The site considered here on the Corynebacterium zinc finger protein HypA/HybF is a largely helical surface where aliphatic and aromatic side chains lie among polar and charged ones. A binder has to cover the nonpolar groups without depriving their polar neighbours of water or a suitable partner. The starting design is a helical minibinder of 65 residues.

Target sequence: MHEIALSTYIADIVSRAAGGRSVEIIRLEIGALRQVVPSSLEYAWGFVTRDTALAQSRLEITWIDAVVECGDGHTTVLDAAEYLSMSCPMCGRPVTVVTGNECRVRDIEVCGEYAPG

Starting binder sequence: SRERLVKKYRKRLIEAILAGDIEALEEFKREIEEAREEEEDEELDMLLFPAEEMLEEFRERRRAQ

Modelled complex:
């Protein structure tokens, strides 16, 4: 399950940034093209962080839309049915991804103190 | 106890994932499979799923290189 791998990497990053302090909130930015299932991510987070300093932490996720752009400058927000499409809906030209592949720690809150990622 | 054993296996799995260590994951899987042959254990079974998934992912990356 790729949510286990994501949670493992996120927990490693956060643990290093926290420097041994307890973490209350972890703010993530996750792109829609990552196709992360929220309930699977919550399970994976609990699995990875059990018996660690992060065990009581909470994930706050900002989901970022999948936005693509063609050579003519048309921009389109893709829904889930369109994630495999590489053609502009307006003109049929190939598209590139502008947003939607993000997976990063925005910031964390430790014992009343932020530790930016 | 059984809880402490599962905790140790979980930590070992996570360490292997962070390292991208295919050999460690293969050994981990063999040990769990051997333990299951003696006695079924639902918590140990649940560790096999992420181990298998990560093995497939890391093997695919190695082949792509």
């Amino acid at each position: 399950m790729h949510e286990i791998a994501l949670s493992t990497y996120i927990a490693d990053i956060v643990s290093r940034a926290a420097g041994g302090r307890s973490v209350e909130i972890i703010r993530l930015e996750i792109g829609a093209l990552r196709q992360v299932v929220p309930s699977s991510l919550e399970y994976a987070w609990g699995f990875v962080t059990r018996d660690t300093a992060l065990a009581q932490s909470r994930l706050e996720i900002t989901w970022i839309d999948a936005v693509v752009e063609c050579g003519d400058g048309h921009t389109t927000v893709l829904d889930a049915a369109e994630y495999l499409s590489m053609s502009c809906p307006m003109c049929g030209r190939p598209v590139t991804v502008v947003t939607g592949n993000e997976c990063r720690v925005r910031d964390i809150e430790v014992c009343g103190e932020y530790a930016p990622g | 106890s059984r809880e402490r054993l599962v905790k140790k296996y979980r930590k070992r799995l996570i360490e292997a994932i962070l390292a991208g260590d295919i050999e460690a994951l293969e050994e981990f899987k063999r040990e769990i499979e051997e333990a299951r042959e003696e006695e079924e254990d639902e918590e140990l079974d649940m560790l096999l799923f992420p181990a298998e998934e990560m093995l497939e992912e890391f093997r695919e990356r190695r082949r792509a290189q």

All structures and outcomes below are computed, so each verdict reflects a predicted interface and not a measured affinity.

In the starting model, helix 1 of the binder places Lys7 against target Asp51, while binder Arg10 forms a salt bridge with that aspartate and lies against target Phe47 and Arg50. Further along, binder Leu13 meets target Phe47, Ile14 meets target Val48, Ile17 meets target Thr8, and Leu18 spans target Thr8, Tyr9 and Asp12. From helix 3, binder Leu47, Pro50 and Met54 touch target Phe47, Ile4 and Ala5, respectively. Mutations always refer to the binder, and each candidate is compared with the parent sequence, the best design up to that point.

The first candidate combines Ile14 to Leu, Ile17 to Tyr and Glu53 to Ser, and is predicted to impair binding. In the parent sequence, the isoleucines rest on target Val48 and Thr8, and the glutamate grazes target His2. The candidate has no reliable bound arrangement, and the loss cannot be assigned to any one mutation.

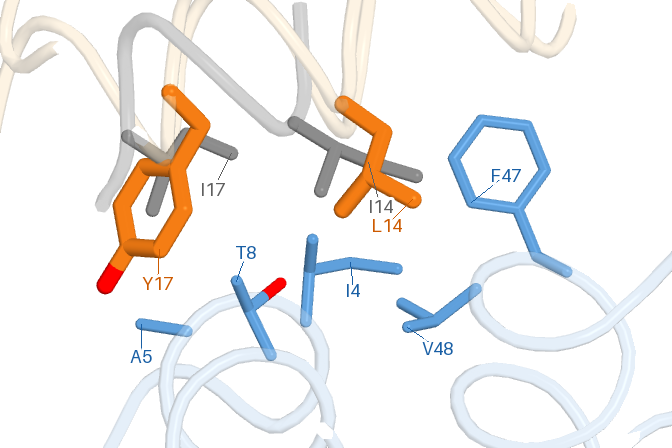
Ile14 to Leu and Ile17 to Tyr near target Ile4, Thr8 and Val48, with old side chains in gray, new ones in orange and target residues in blue. Throughout, dashed lines are the polar contacts of just the one model drawn; a bond that most other predictions lack is treated as absent in the text.

Ile14 to Lys, alone, is expected to give a weaker binder. A branched hydrocarbon against target Val48 becomes a flexible, charged chain, and the model no longer places the binder with confidence. In this background, the interface may be unable to offset the cost of partly burying a charge.

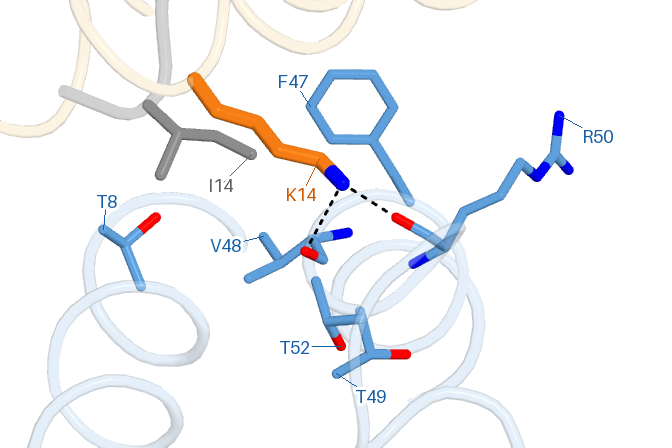
Ile14 to Lys with target Thr8, Phe47, Val48 and Thr52.

Glu53 to Arg in helix 3 is predicted to be deleterious. The glutamate only brushes target His2, yet reversing its charge leaves the binding mode uncertain. So slight a contact does not readily explain the result.

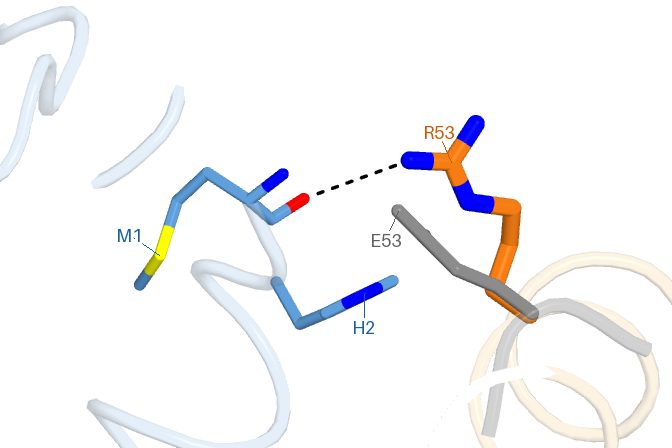
Glu53 to Arg beside target Met1 and His2.

Ile17 to Lys is predicted to impair binding. The isoleucine sits against target Thr8, whereas the lysine variant yields no dependable complex. A compact nonpolar group probably suits this spot on the target helix better than an ammonium group that needs hydration.

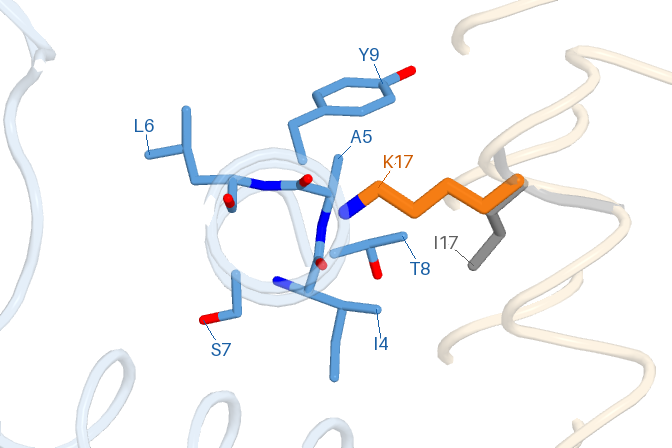
Ile17 to Lys, overlaid on the parent pose, with target Ala5, Thr8 and Tyr9.

With Arg10 to Tyr, the candidate is expected to be a weaker binder. Although the arginine lies near the like charge of target Arg50, it covers target Phe47 and pairs with target Asp51. Tyrosine cannot form that salt bridge, which may be why no convincing placement emerges. The starting design remains the parent sequence.

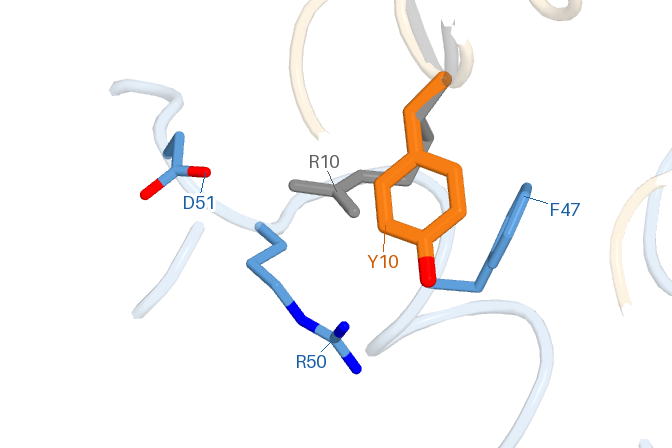
Arg10 to Tyr, overlaid on the parent pose, with target Phe47, Arg50 and Asp51.

Pro50 to Tyr in helix 3 is predicted to improve binding greatly. Proline touches only target Ile4, while tyrosine also reaches target Ala44 and Phe47. Elsewhere, binder Glu43 gains a salt bridge with target Arg50, and binder Met46 and Met54 gain contacts with target Phe47 and Ile4, respectively. The ring plausibly fills a nonpolar space between the target helices, and removing proline may also regularize the binder helix. This candidate becomes the parent sequence.

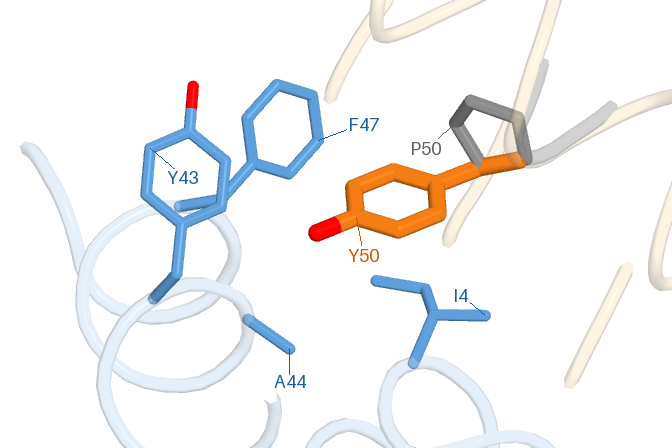
Pro50 to Tyr among target Ile4, Tyr43, Ala44 and Phe47.

Tyr50 to Phe is predicted to be strongly deleterious. The ring still meets target Ile4 and Phe47 but exchanges target Ala44 for Tyr43, and binder Met46 loses contact with target Phe47. Since only the hydroxyl is removed, that group may help to seat the ring, although these modest contact changes do not account for the size of the effect.

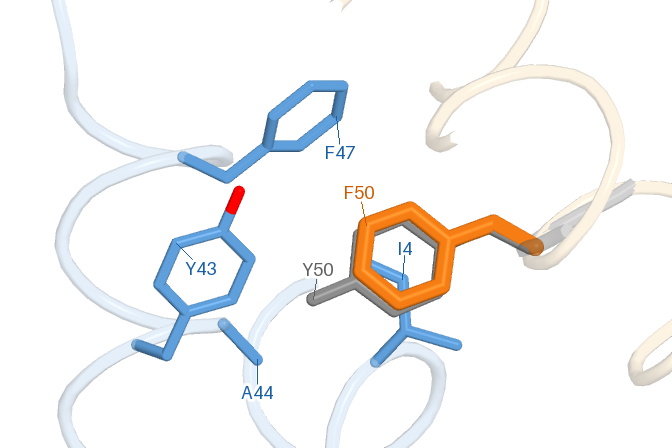
Tyr50 to Phe among target Ile4, Tyr43, Ala44 and Phe47.

Leu18 to Gln is expected to give a much weaker binder. Leucine lies across target Thr8, Tyr9 and Asp12, of which glutamine retains only Thr8. Binder Ile17 also loses target Tyr9, though binder Leu13 gains contact with target Phe47. A polar amide appears to be a poor substitute for hydrocarbon here, presumably because even these polar target residues offer carbon surfaces for packing.

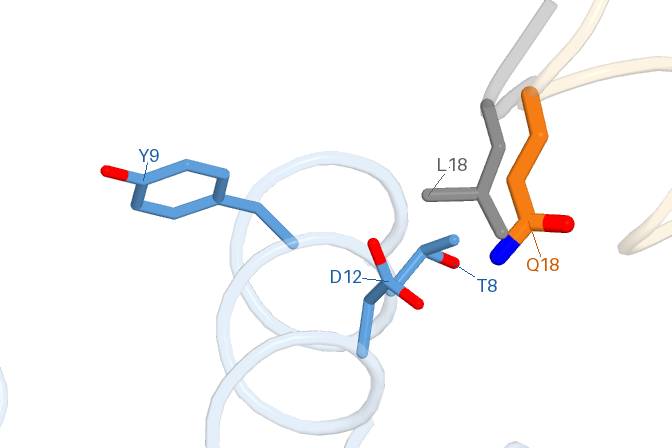
Leu18 to Gln with target Thr8, Tyr9 and Asp12.

Together, Ile14 to Phe, Tyr50 to Val and Glu53 to Gln are predicted to impair binding severely. The original residues contact target Val48, the Ile4, Ala44 and Phe47 patch, and His2, respectively; their replacements cannot be located reliably. Valine is probably too short to replace the ring, but the other mutations may contribute.

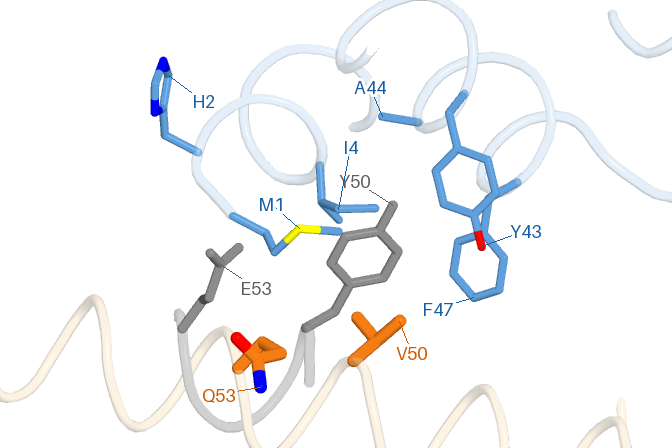
Tyr50 to Val and Glu53 to Gln with target His2, Ile4, Ala44 and Phe47.

The candidate carrying Ile14 to Ala, Ile17 to His and Glu43 to Tyr is expected to be a far weaker binder. It trims the side chain on target Val48, puts a polar ring at the position facing target Thr8 and Tyr9, and removes the acid paired with target Arg50. No well-defined complex results, and any of these changes could be responsible.

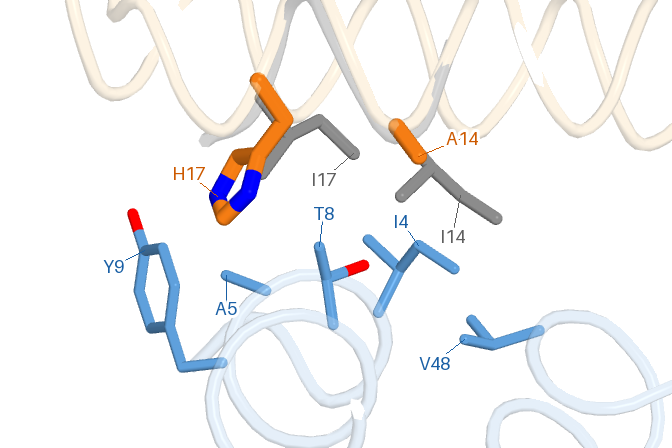
Ile17 to His and Ile14 to Ala, overlaid on the parent pose, with target Thr8, Tyr9 and Val48.

The combination of Ile14 to Lys, Gly20 to Glu and Asp41 to Ser is predicted to be beneficial. Binder Lys14 keeps the contact with target Val48, adds target Thr8 and donates a hydrogen bond to the Val48 backbone. In the binder loops, Glu20 skims target Tyr9, and position 41 still has no persistent target contact. Binder Ile17 gains target Ala5 and binder Met54 gains target His2. In exchange, binder Arg10 loses a hydrogen bond to the target Phe47 backbone, Met46 leaves target Phe47, and Tyr50 leaves target Ala44.

Lysine at position 14 is unfavorable in the starting design, so its effect seems to depend on context, perhaps on binder Tyr50 or the loop mutations. None of the three mutations can be credited alone, and all are carried into the new parent sequence.

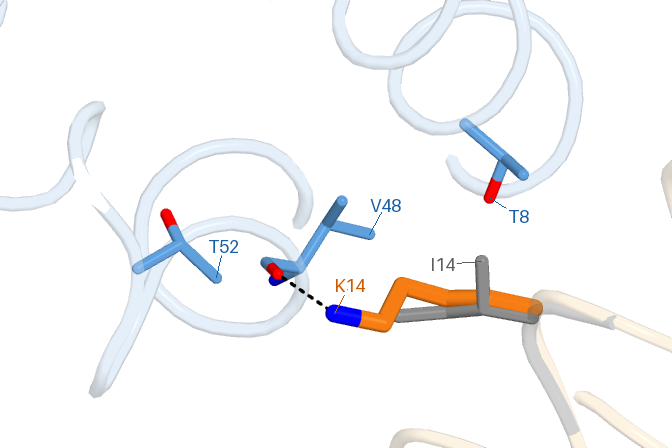
Ile14 to Lys with target Thr8, Val48 and Thr52.

Ile17 to Trp is predicted to impair binding greatly. Isoleucine fits against target Ala5, Thr8 and Tyr9, whereas tryptophan contacts target Ile4 and Ala5 and hydrogen bonds to target Thr8 as the binder shifts. Binder Lys14 and Tyr50 find new hydrogen bonds to the target backbone, but Lys14 loses target Thr8, and target Asp51 loses both its contact with binder Lys7 and its salt bridge with binder Arg10. The bulky indole likely forces a less favorable register.

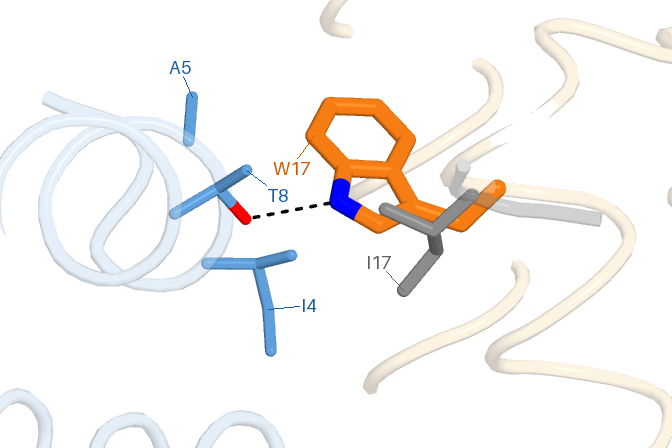
Ile17 to Trp, with the parent binder overlaid on the new pose, beside target Ile4, Ala5 and Thr8.

Arg12 to Met is predicted to be neutral. Neither side chain engages the target consistently from this helix 1 position, which fits the lack of effect. The parent sequence is kept.

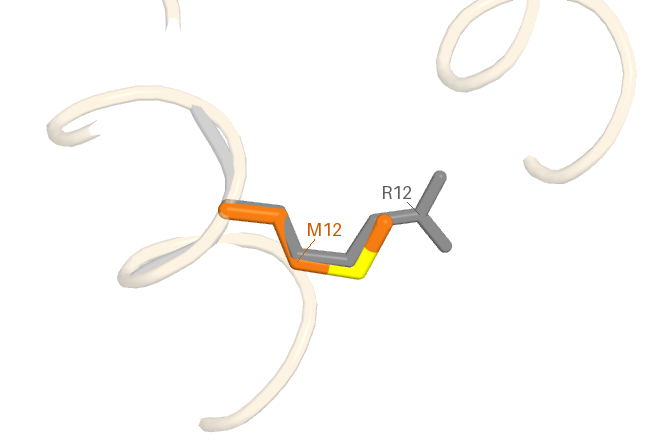
Arg12 to Met, with no target residue near enough to be drawn.

Tyr50 to Arg is expected to produce a much weaker binder. In the current parent sequence the tyrosine nestles against target Ile4, Tyr43 and Phe47, and with arginine the docking becomes uncertain. This hydrophobic patch probably accommodates a flexible cation poorly.

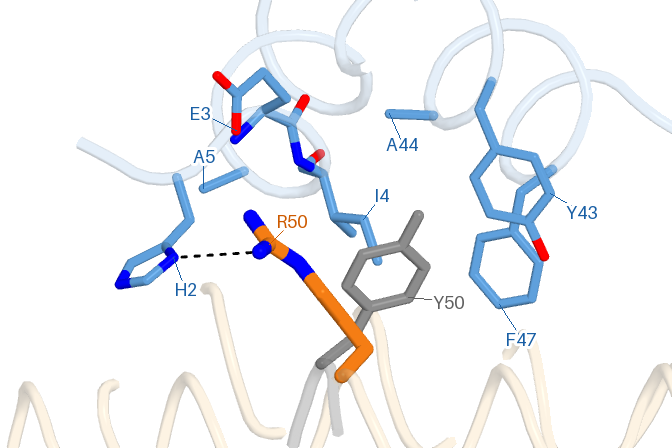
Tyr50 to Arg with target Ile4, Tyr43, Ala44 and Phe47.

Leu13 to Gly is predicted to be highly deleterious. The leucine makes only glancing contact with target Ile4 and Phe47, yet without it the model finds no trustworthy complex. Direct contacts explain little here; glycine may destabilize helix 1 or remove support for neighbouring interface residues.

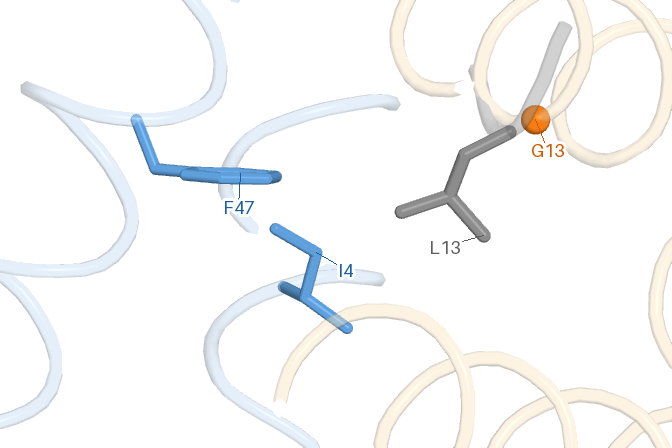
Leu13 to Gly near target Ile4 and Phe47.

Val6 to Leu, Lys14 to Val and Leu47 to Phe are together predicted to leave binding about unchanged. Binder position 6 stays off the interface, and the new phenylalanine touches target Phe47 as the leucine does. Binder Val14 keeps target Thr8 but gives up the packing and hydrogen bond at target Val48. Among other changes, binder Arg10 trades packing against target Phe47 for a hydrogen bond to its backbone, binder Met46 regains that residue, and binder Ile17 loses target Ala5. Gains and losses may cancel, and the mutations are not retained.

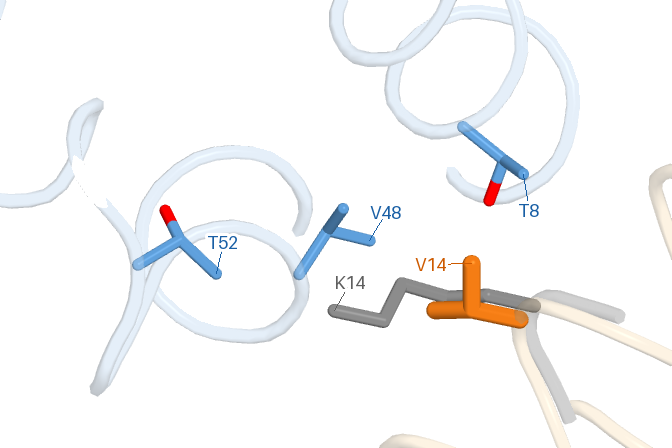
Lys14 to Val with target Thr8, Val48 and Thr52.

Glu37 to Arg is expected to make neither a stronger nor a weaker binder. The position lies in helix 2 and has no lasting target contact with either charge, so the reversal probably goes unfelt at the interface.

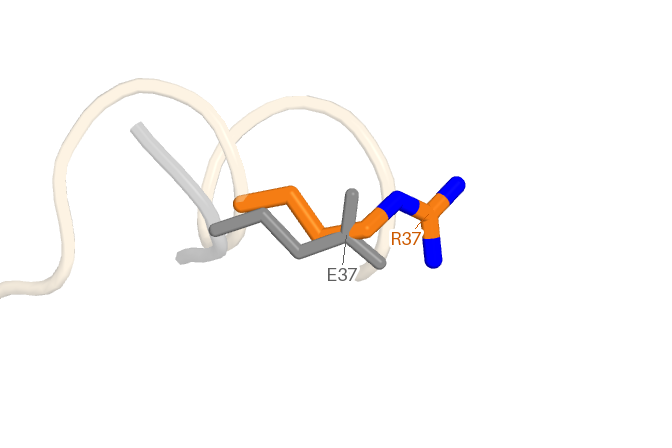
Glu37 to Arg, with no target residue within drawing range.

Glu38 to Arg is predicted to be neutral. This adjacent helix 2 position also stays clear of the target before and after mutation, and the parent sequence keeps both glutamates.

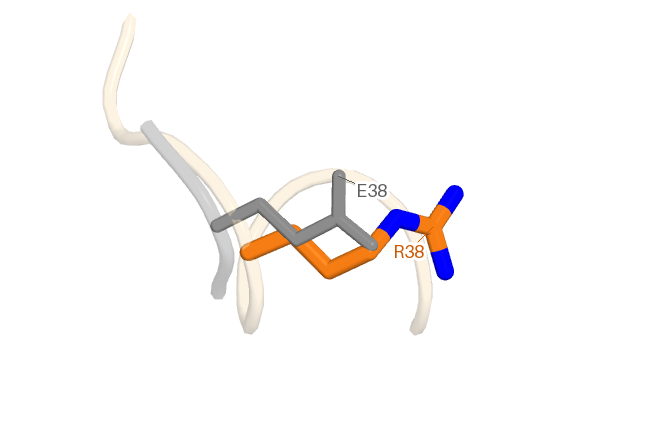
Glu38 to Arg, with no target residue close enough to show.

Combining Lys14 to Ile, Ile17 to Trp and Glu20 to Val is predicted to impair binding severely. The mutations remove the amine bonded to the target Val48 backbone, enlarge the side chain facing target Ala5, Thr8 and Tyr9, and replace a marginal contact with target Tyr9. The bound arrangement is unresolved. Tryptophan is a likely contributor, given its effect alone, but the other changes may also matter.

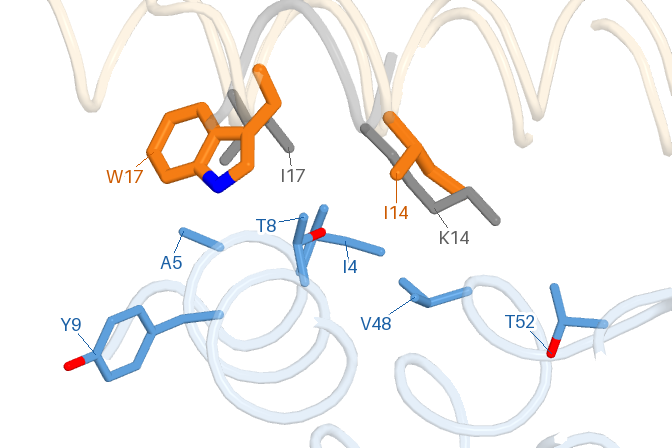
Lys14 to Ile and Ile17 to Trp with target Ala5, Thr8, Tyr9 and Val48.

The best design overall carries Pro50 to Tyr, Ile14 to Lys, Gly20 to Glu and Asp41 to Ser. Its interface is modelled with confidence, and it is expected to be a far stronger binder than the starting design.

Final binder sequence: SRERLVKKYRKRLKEAILAEDIEALEEFKREIEEAREEEESEELDMLLFYAEEMLEEFRERRRAQ

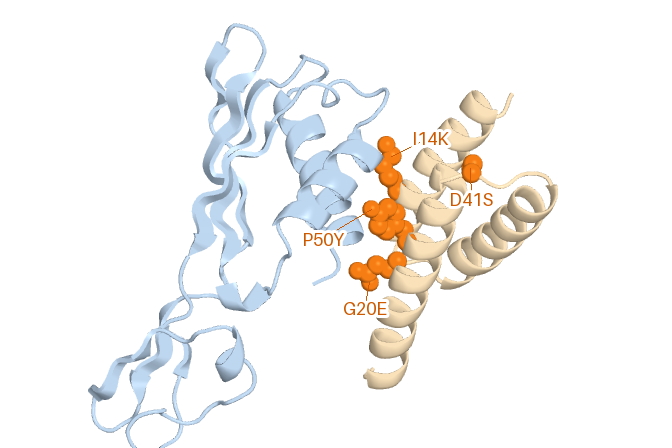
The whole final complex, with the target in pale blue, the binder in pale orange and side chains that differ from the start as orange spheres.

Against this target, the predictions favor a tyrosine at binder position 50, set against target Ile4, Tyr43 and Phe47; neither phenylalanine nor arginine substitutes for it. Around it on helix 3, binder Met46 and Leu47 cover target Tyr43 and Phe47, while binder Glu53, Met54 and Glu57 gather at target His2, with Glu53 forming a hydrogen bond. On helix 1, they favor an arginine at position 10 to pair with target Asp51, a leucine retained at 13, and medium-sized aliphatic residues at 17 and 18 over target Thr8 and Tyr9. Position 14 depends on context: lysine can reach the target Val48 backbone, but is favored only in the company of the other retained mutations.

The changes predicted to weaken binding, and so best avoided, include charge or great bulk at binder position 17, a polar amide at 18, glycine at 13, loss of the salt bridge at 10 and charge reversal at 53. Binder positions 12, 37 and 38 tolerate the substitutions examined but offer no predicted gain.